A binder for this site on acylphosphatase from the pseudomallei group has to cover hydrophobic side chains lying between a helix and a strand, satisfy the strand's exposed backbone, and accommodate a charged, mostly acidic rim. Structures and outcomes here all come from a prediction model's assessment of the interface, with nothing measured in the lab.

The target sequence is: MSGDDLDERIETYYVRVRGVVQGVGFRHATVREAHALKLRGWVANLDDGSVEAMLQGSAPQIDRMLAWLRHGPPAAHVTEVTFEEHRTDKRFERFQQH

The starting nanobody is: EVQLVESGGGVVQPGRSLRLSCAASGFRSRRYVLHWVRQAPGKGLEWIGNIFLFIITEYNPSLKSLVTISRDDSTNTLYLQMNSLRAEDTAIYYCARSRRLNYDNQLKGLDSWGKGTLVTVSS

Co-folded model of the target and the binder:
Amino acid sequence: MSGDDLDERIETYYVRVRGVVQGVGFRHATVREAHALKLRGWVANLDDGSVEAMLQGSAPQIDRMLAWLRHGPPAAHVTEVTFEEHRTDKRFERFQQH
Amino acid sequence: EVQLVESGGGVVQPGRSLRLSCAASGFRSRRYVLHWVRQAPGKGLEWIGNIFLFIITEYNPSLKSLVTISRDDSTNTLYLQMNSLRAEDTAIYYCARSRRLNYDNQLKGLDSWGKGTLVTVSS
Repeated sequence: MSGDDLDERIETYYVRVRGVVQGVGFRHATVREAHALKLRGWVANLDDGSVEAMLQGSAPQIDRMLAWLRHGPPAAHVTEVTFEEHRTDKRFERFQQH
Repeated sequence: EVQLVESGGGVVQPGRSLRLSCAASGFRSRRYVLHWVRQAPGKGLEWIGNIFLFIITEYNPSLKSLVTISRDDSTNTLYLQMNSLRAEDTAIYYCARSRRLNYDNQLKGLDSWGKGTLVTVSS
């Protein structure tokens, strides 16, 4: 590559999903969706019954994941999604279930 | 600085239509949920609807047939189209933003508000 690489801006977002979201295949479905969108990061259950995720990718990729997280998999009942930019130099190499 | 500026309010006759505008600046509006909220005289706040990611809209079920929310990306402007206006639609109309989708209470988490624009529906 000549000169500087003019890659699309990579953003990182911390997301919290509340509702009936554990025990319904949410994390597995999130991994599948993230892979389809070529997102990096992770998804995990929290002790309070919510699901948290770190999403890293381009703006359109993150937009599509947020749109999907509004509903999640069919068995889920999402009542709230919060999202906040997480400023980091870290680059995730894949999207993993924790 | 974050700014949300409503315009397009005024006096309008019942049965007419009106389009309100909200000019957004000082933030990446793409990464916020943008809302319309109104307050009639002597009443509490009433959530009208929102738009997220340019095209994903949600509406108060009681108003869904009367309103349309849209957005012009080139001007970073949010719109509220209101049709078949009634006297009960008289209110101050606000635009606001949030970093939250909350299906139980859409008014929770609104973190920046415009000053509002008054719509008076009067014969």

Numbering is sequential along each chain, without an antibody scheme, and residues are the nanobody's unless marked as the target's.

Trial 1 makes Arg99Leu, Arg100Asp and Tyr103Asp in CDR3 and is predicted to impair binding severely. Originally, residues 99 and 103 hydrogen-bond to the target's strand, and Arg100 pairs with target Glu80. The variant cannot be placed reliably; two new carboxylates near an acidic strand may be responsible.

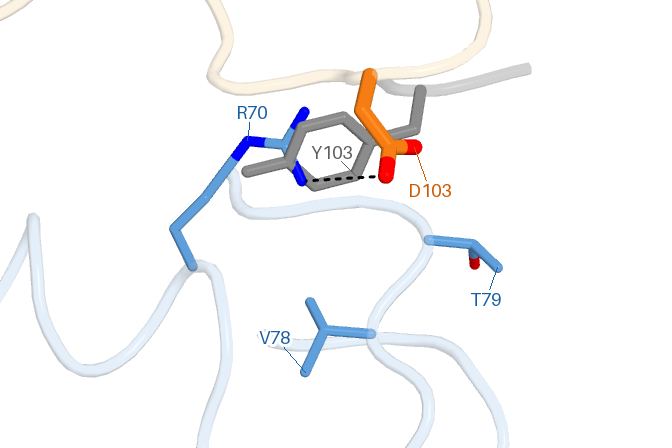
Tyr103Asp beside target Arg70, Val78 and Thr79, with the old side chain gray, the new one orange and target residues blue. Dashes in these pictures mark polar contacts in a single prediction; the text counts only contacts that most of the models share.

Trial 2, Arg99Asn alone, is far more likely to bind, by the model. Asparagine keeps the backbone hydrogen bond to target Phe83 and also rests against that residue. The nanobody shifts, and Arg31 gains a salt bridge to target Glu85. A shorter, neutral side chain probably fits the strand more easily. This becomes the best design so far.

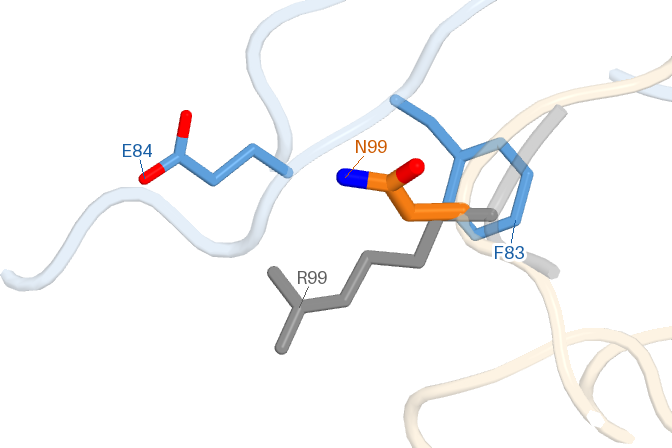
Arg99Asn beside target Phe83 and Glu84.

Trial 3 adds Arg31Phe, Leu53Phe and Ser98Asn, which are predicted to impair binding greatly. Phe31 cannot form the salt bridge to target Glu85. In CDR2, Leu53 nestles against target Tyr13, Leu66 and Phe83, whereas Phe53 only grazes target Asp63, suggesting that the ring does not fit. Asn98 finds no lasting partner.

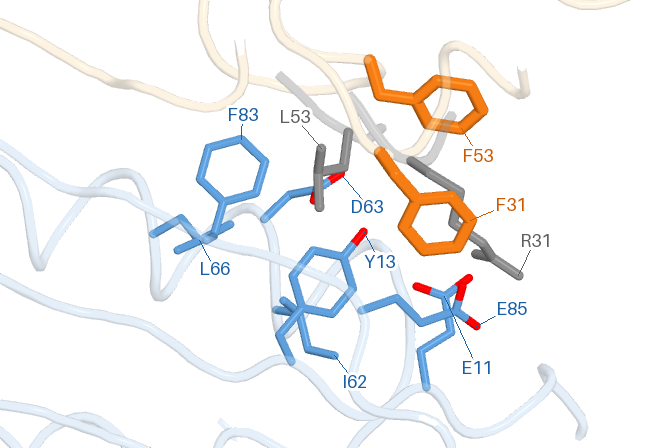
Leu53Phe and Arg31Phe among target Tyr13, Asp63, Leu66, Phe83 and Glu85.

With Arg30Thr in CDR1, trial 4 is much less likely to bind, by the model. Arg30 pairs with target Glu11, and without it no dependable arrangement emerges. The acidic rim seems to call for reach and positive charge, and threonine has neither.

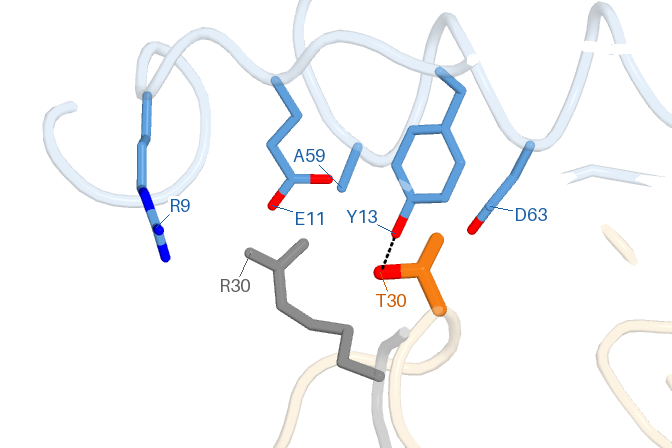
Arg30Thr near target Glu11, Tyr13 and Asp63.

Trial 5 combines Ile56Met with Leu101Trp and is predicted to impair binding sharply. Tryptophan adds contacts with target Leu66, Arg70 and Phe83, but methionine gives up isoleucine's hold on target Asp63 and Arg64. The nanobody moves and Arg31 leaves target Glu85, losses that apparently outweigh the new packing.

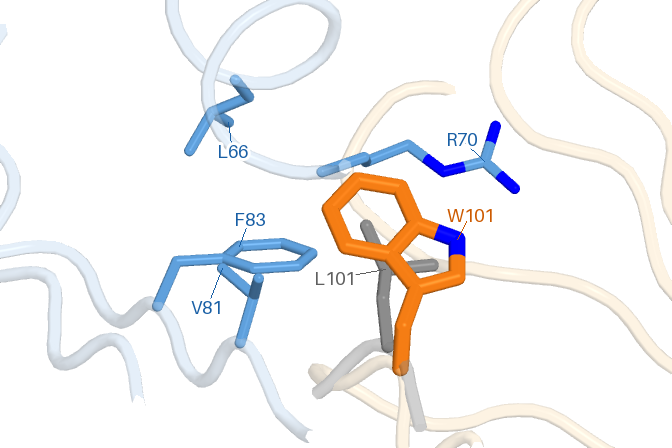
Leu101Trp among target Leu66, Arg70, Val81 and Phe83.

Ile56Tyr, Arg100Phe and Tyr103Asp leave trial 6 far less likely to bind, by the model. Tyr56 retains most helix contacts, but Phe100 loses the salt bridge to target Glu80. Asp103 loses the backbone bond to target Thr79 and most of tyrosine's packing, so a loosened grip on the strand is a plausible cause.

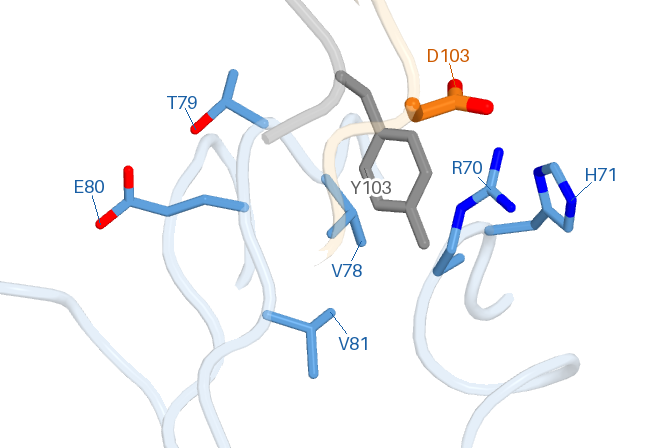
Tyr103Asp near target Arg70, Val78, Thr79 and Glu80.

In trial 7, Leu53Lys, Phe54Tyr and Glu58Tyr are predicted to impair binding heavily. Lys53 trades hydrophobic packing for salt bridges to target Glu11 and Asp63. Tyr54 withdraws from target Ala59 and Pro60 at the start of the helix, and Tyr58 touches target Arg70 without balancing its charge.

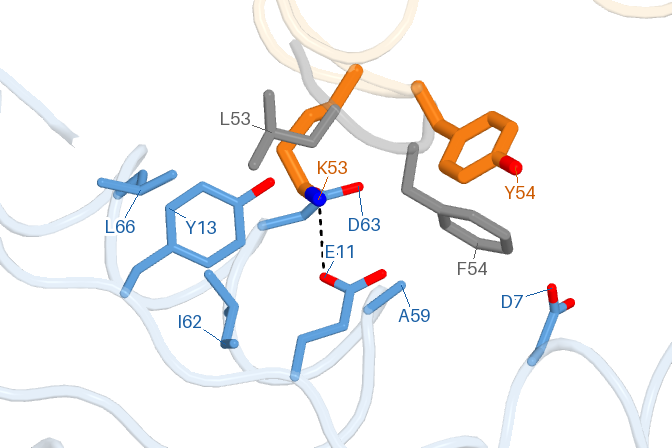
Leu53Lys and Phe54Tyr near target Glu11, Ala59, Asp63 and Leu66.

Trial 8, with Leu53Arg and Asn99Ile, is less likely to bind, by the model. Arg53 reaches the same target acids as lysine and likewise abandons target Leu66 and Phe83, while Ile99 loses its backbone bond to the strand. The added ion pairs seem insufficient compensation.

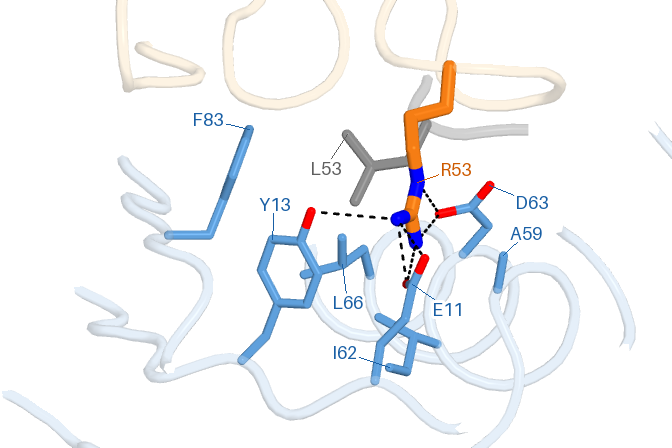
Leu53Arg among target Glu11, Tyr13, Asp63, Leu66 and Phe83.

Trial 9 makes Leu101Trp on its own, and this is predicted to impair binding. The indole lies against target Arg70, Val81 and Phe83, and the backbone bond survives. Yet the nanobody again shifts, separating Arg31 from target Glu85. In this loop, the extra bulk may come at the expense of contacts elsewhere.

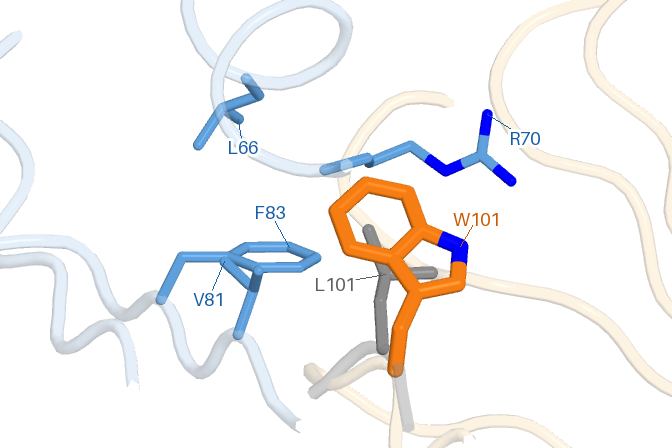
Leu101Trp beside target Leu66, Arg70, Val81 and Phe83.

Ile56Met alone, in trial 10, makes the design less likely to bind, by the model. Methionine keeps target Ala67 and reaches target Arg70, but releases target Asp63 and Arg64. Branched isoleucine probably seats better on the helix.

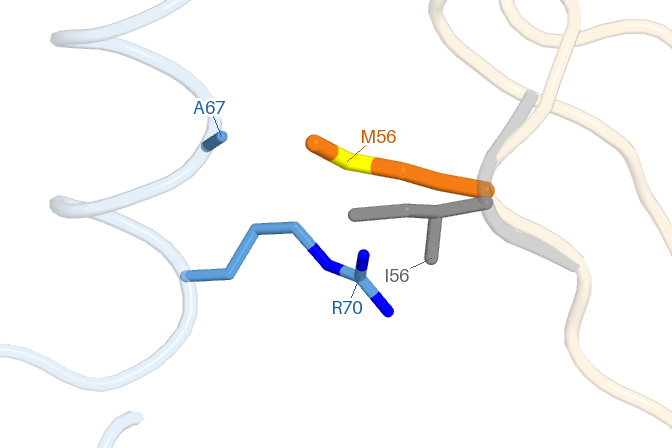
Ile56Met near target Ala67 and Arg70, with the old binder laid onto the new pose.

Trial 11 introduces Phe54Arg and Arg100Tyr, which are predicted to impair binding strongly. Arg54 gains salt bridges to target Glu11 and Asp63, but Tyr100 loses target Glu80 and Thr82, and Arg31 parts from target Glu85 as the nanobody moves. The two replacements' effects cannot be separated.

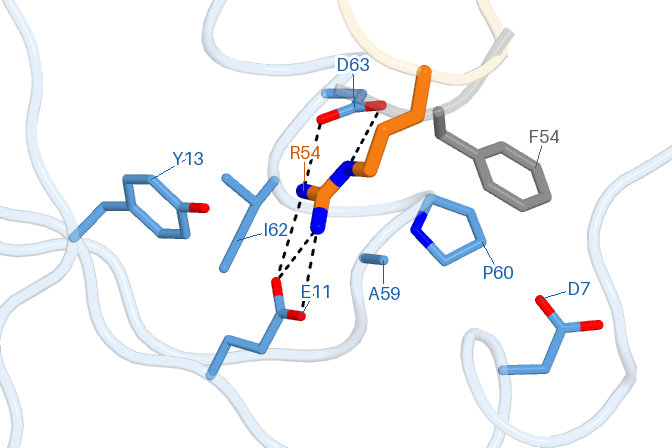
Phe54Arg near target Glu11, Ala59, Pro60 and Asp63.

Trial 12, Glu58Asp, is about as likely to bind as the best design so far, by the model. The shorter acid loses target Arg70, while the repositioned CDR1 exchanges salt bridges, with Arg28 now reaching target Glu11 and Glu85. These changes may cancel, and the replacement is not kept.

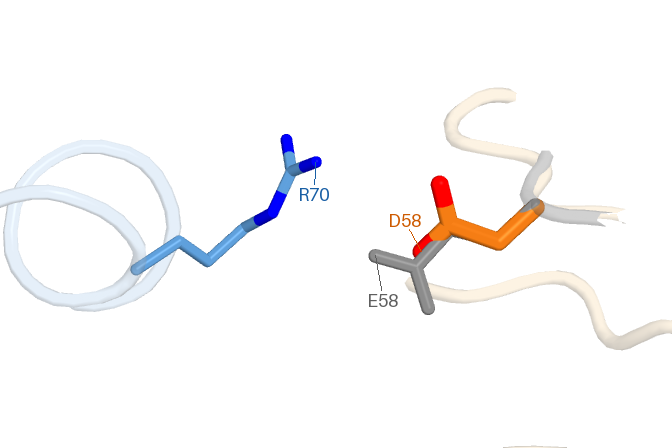
Glu58Asp and target Arg70, with the old binder laid onto the new pose.

Val33Trp, Asn99Leu and Leu101Tyr, in trial 13, are predicted to impair binding drastically. Val33 and Asn99 both touch target Phe83, and Leu101 bonds to the backbone of target Val81. Bulkier side chains could crowd this patch, but the modelled complex is too uncertain to tell.

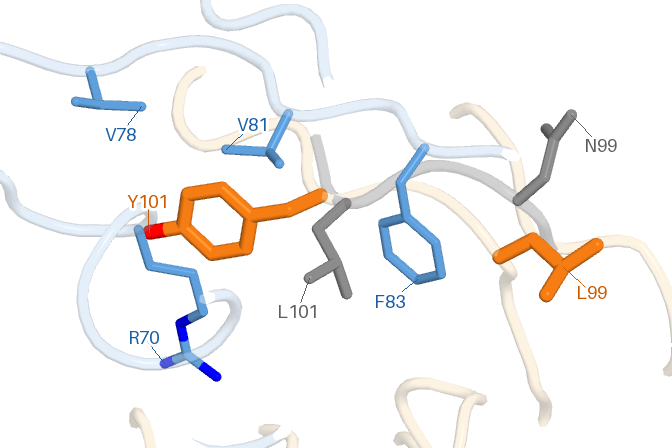
Leu101Tyr and Asn99Leu near target Arg70, Val81 and Phe83.

Trial 14 brings together Arg100Gly, Leu101Trp and Tyr103Leu and is more likely to bind, by the model. Glycine gives up the salt bridge to target Glu80, Trp101 packs as in trial 9, and Leu103 adds target Val78 while keeping the backbone bond to target Thr79. Since tryptophan alone is unfavorable, its smaller neighbors may let the loop accommodate it. All three join Asn99 in the best design so far.

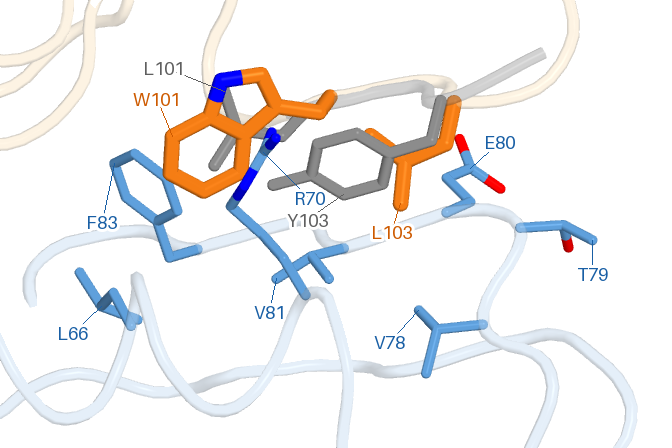
Leu101Trp and Tyr103Leu among target Arg70, Val78, Thr79, Val81 and Phe83.

Trial 15 adds Thr57Ile and Glu58Asp and is predicted to improve binding. Residue 57 has no persistent target contact before or after, and this time Asp58 preserves the salt bridge to target Arg70. Arg31 regains packing against target Glu85, but the local contacts do not explain the gain. Both replacements are carried forward.

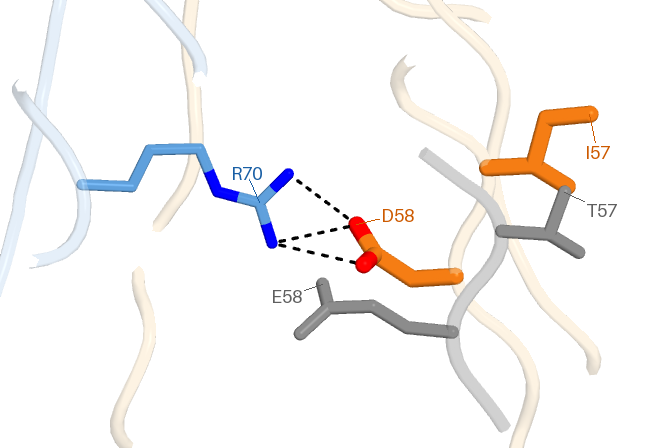
Glu58Asp and Thr57Ile with target Arg70.

With Phe52His, Gly100Trp and Asn102His, trial 16 is far less likely to bind, by the model. Trp100 covers target Leu66, Arg70, Val81 and Phe83, and His102 hydrogen-bonds to target Glu80. However, the more polar His52 loses target Leu66 and Phe83, and the nanobody shifts, breaking CDR1's salt bridges to target Asp7 and Glu85. Trp100 may also compete with Trp101 for the same surface.

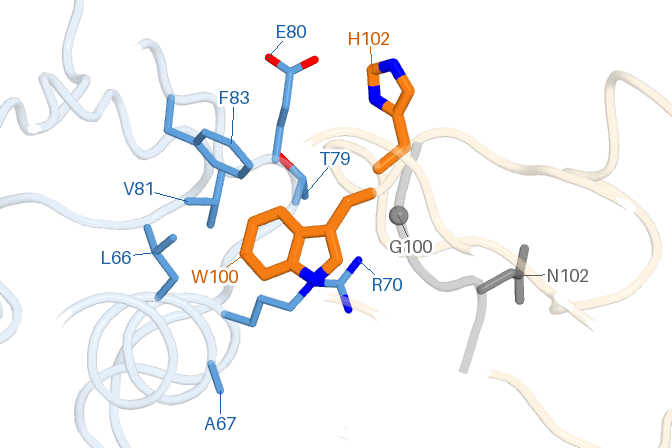
Gly100Trp and Asn102His near target Leu66, Arg70, Glu80 and Phe83, with the old binder laid onto the new pose.

The best design overall comes from trial 15 and carries Thr57Ile, Glu58Asp, Arg99Asn, Arg100Gly, Leu101Trp and Tyr103Leu. It is far more likely to bind than the starting nanobody, by the model, and its interface is predicted with confidence.

Its sequence is: EVQLVESGGGVVQPGRSLRLSCAASGFRSRRYVLHWVRQAPGKGLEWIGNIFLFIIIDYNPSLKSLVTISRDDSTNTLYLQMNSLRAEDTAIYYCARSNGWNLDNQLKGLDSWGKGTLVTVSS

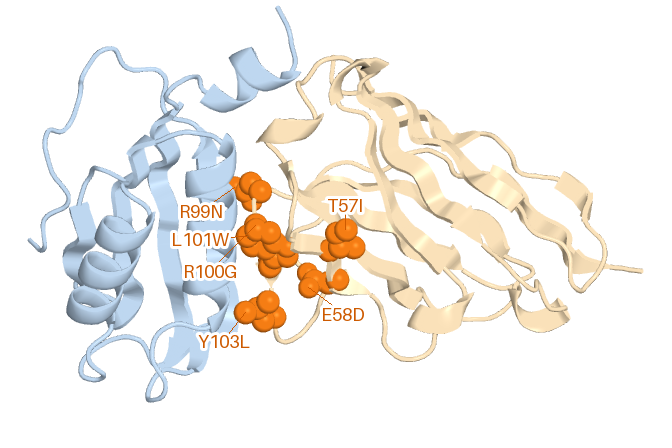
The whole final complex, with the target pale blue, the binder pale orange and side chains that differ from the start as orange spheres.

Against this target, the predictions favor a CDR3 whose residues 99, 101 and 103 pair backbone to backbone with target Phe83, Val81 and Thr79. Small, polar Asn99 is the clearest single gain, while Trp101 is favored in company with Gly100 and Leu103. Hydrophobic Val33, Phe52, Leu53, Phe54, Ile55 and Ile56 cover the target's helix and neighboring Phe83. Charge is favored at the edges, with Arg30 and Arg31 facing the target's acids and an acid at 58 facing target Arg70.

The predictions disfavor threonine at 30, methionine at 56 and tryptophan at 101 on its own. On the weaker evidence of combined replacements, they also argue against aspartate at 103, leucine or isoleucine at 99, aromatic rings at 100, and positive charge at 53 or 54, even where it adds salt bridges.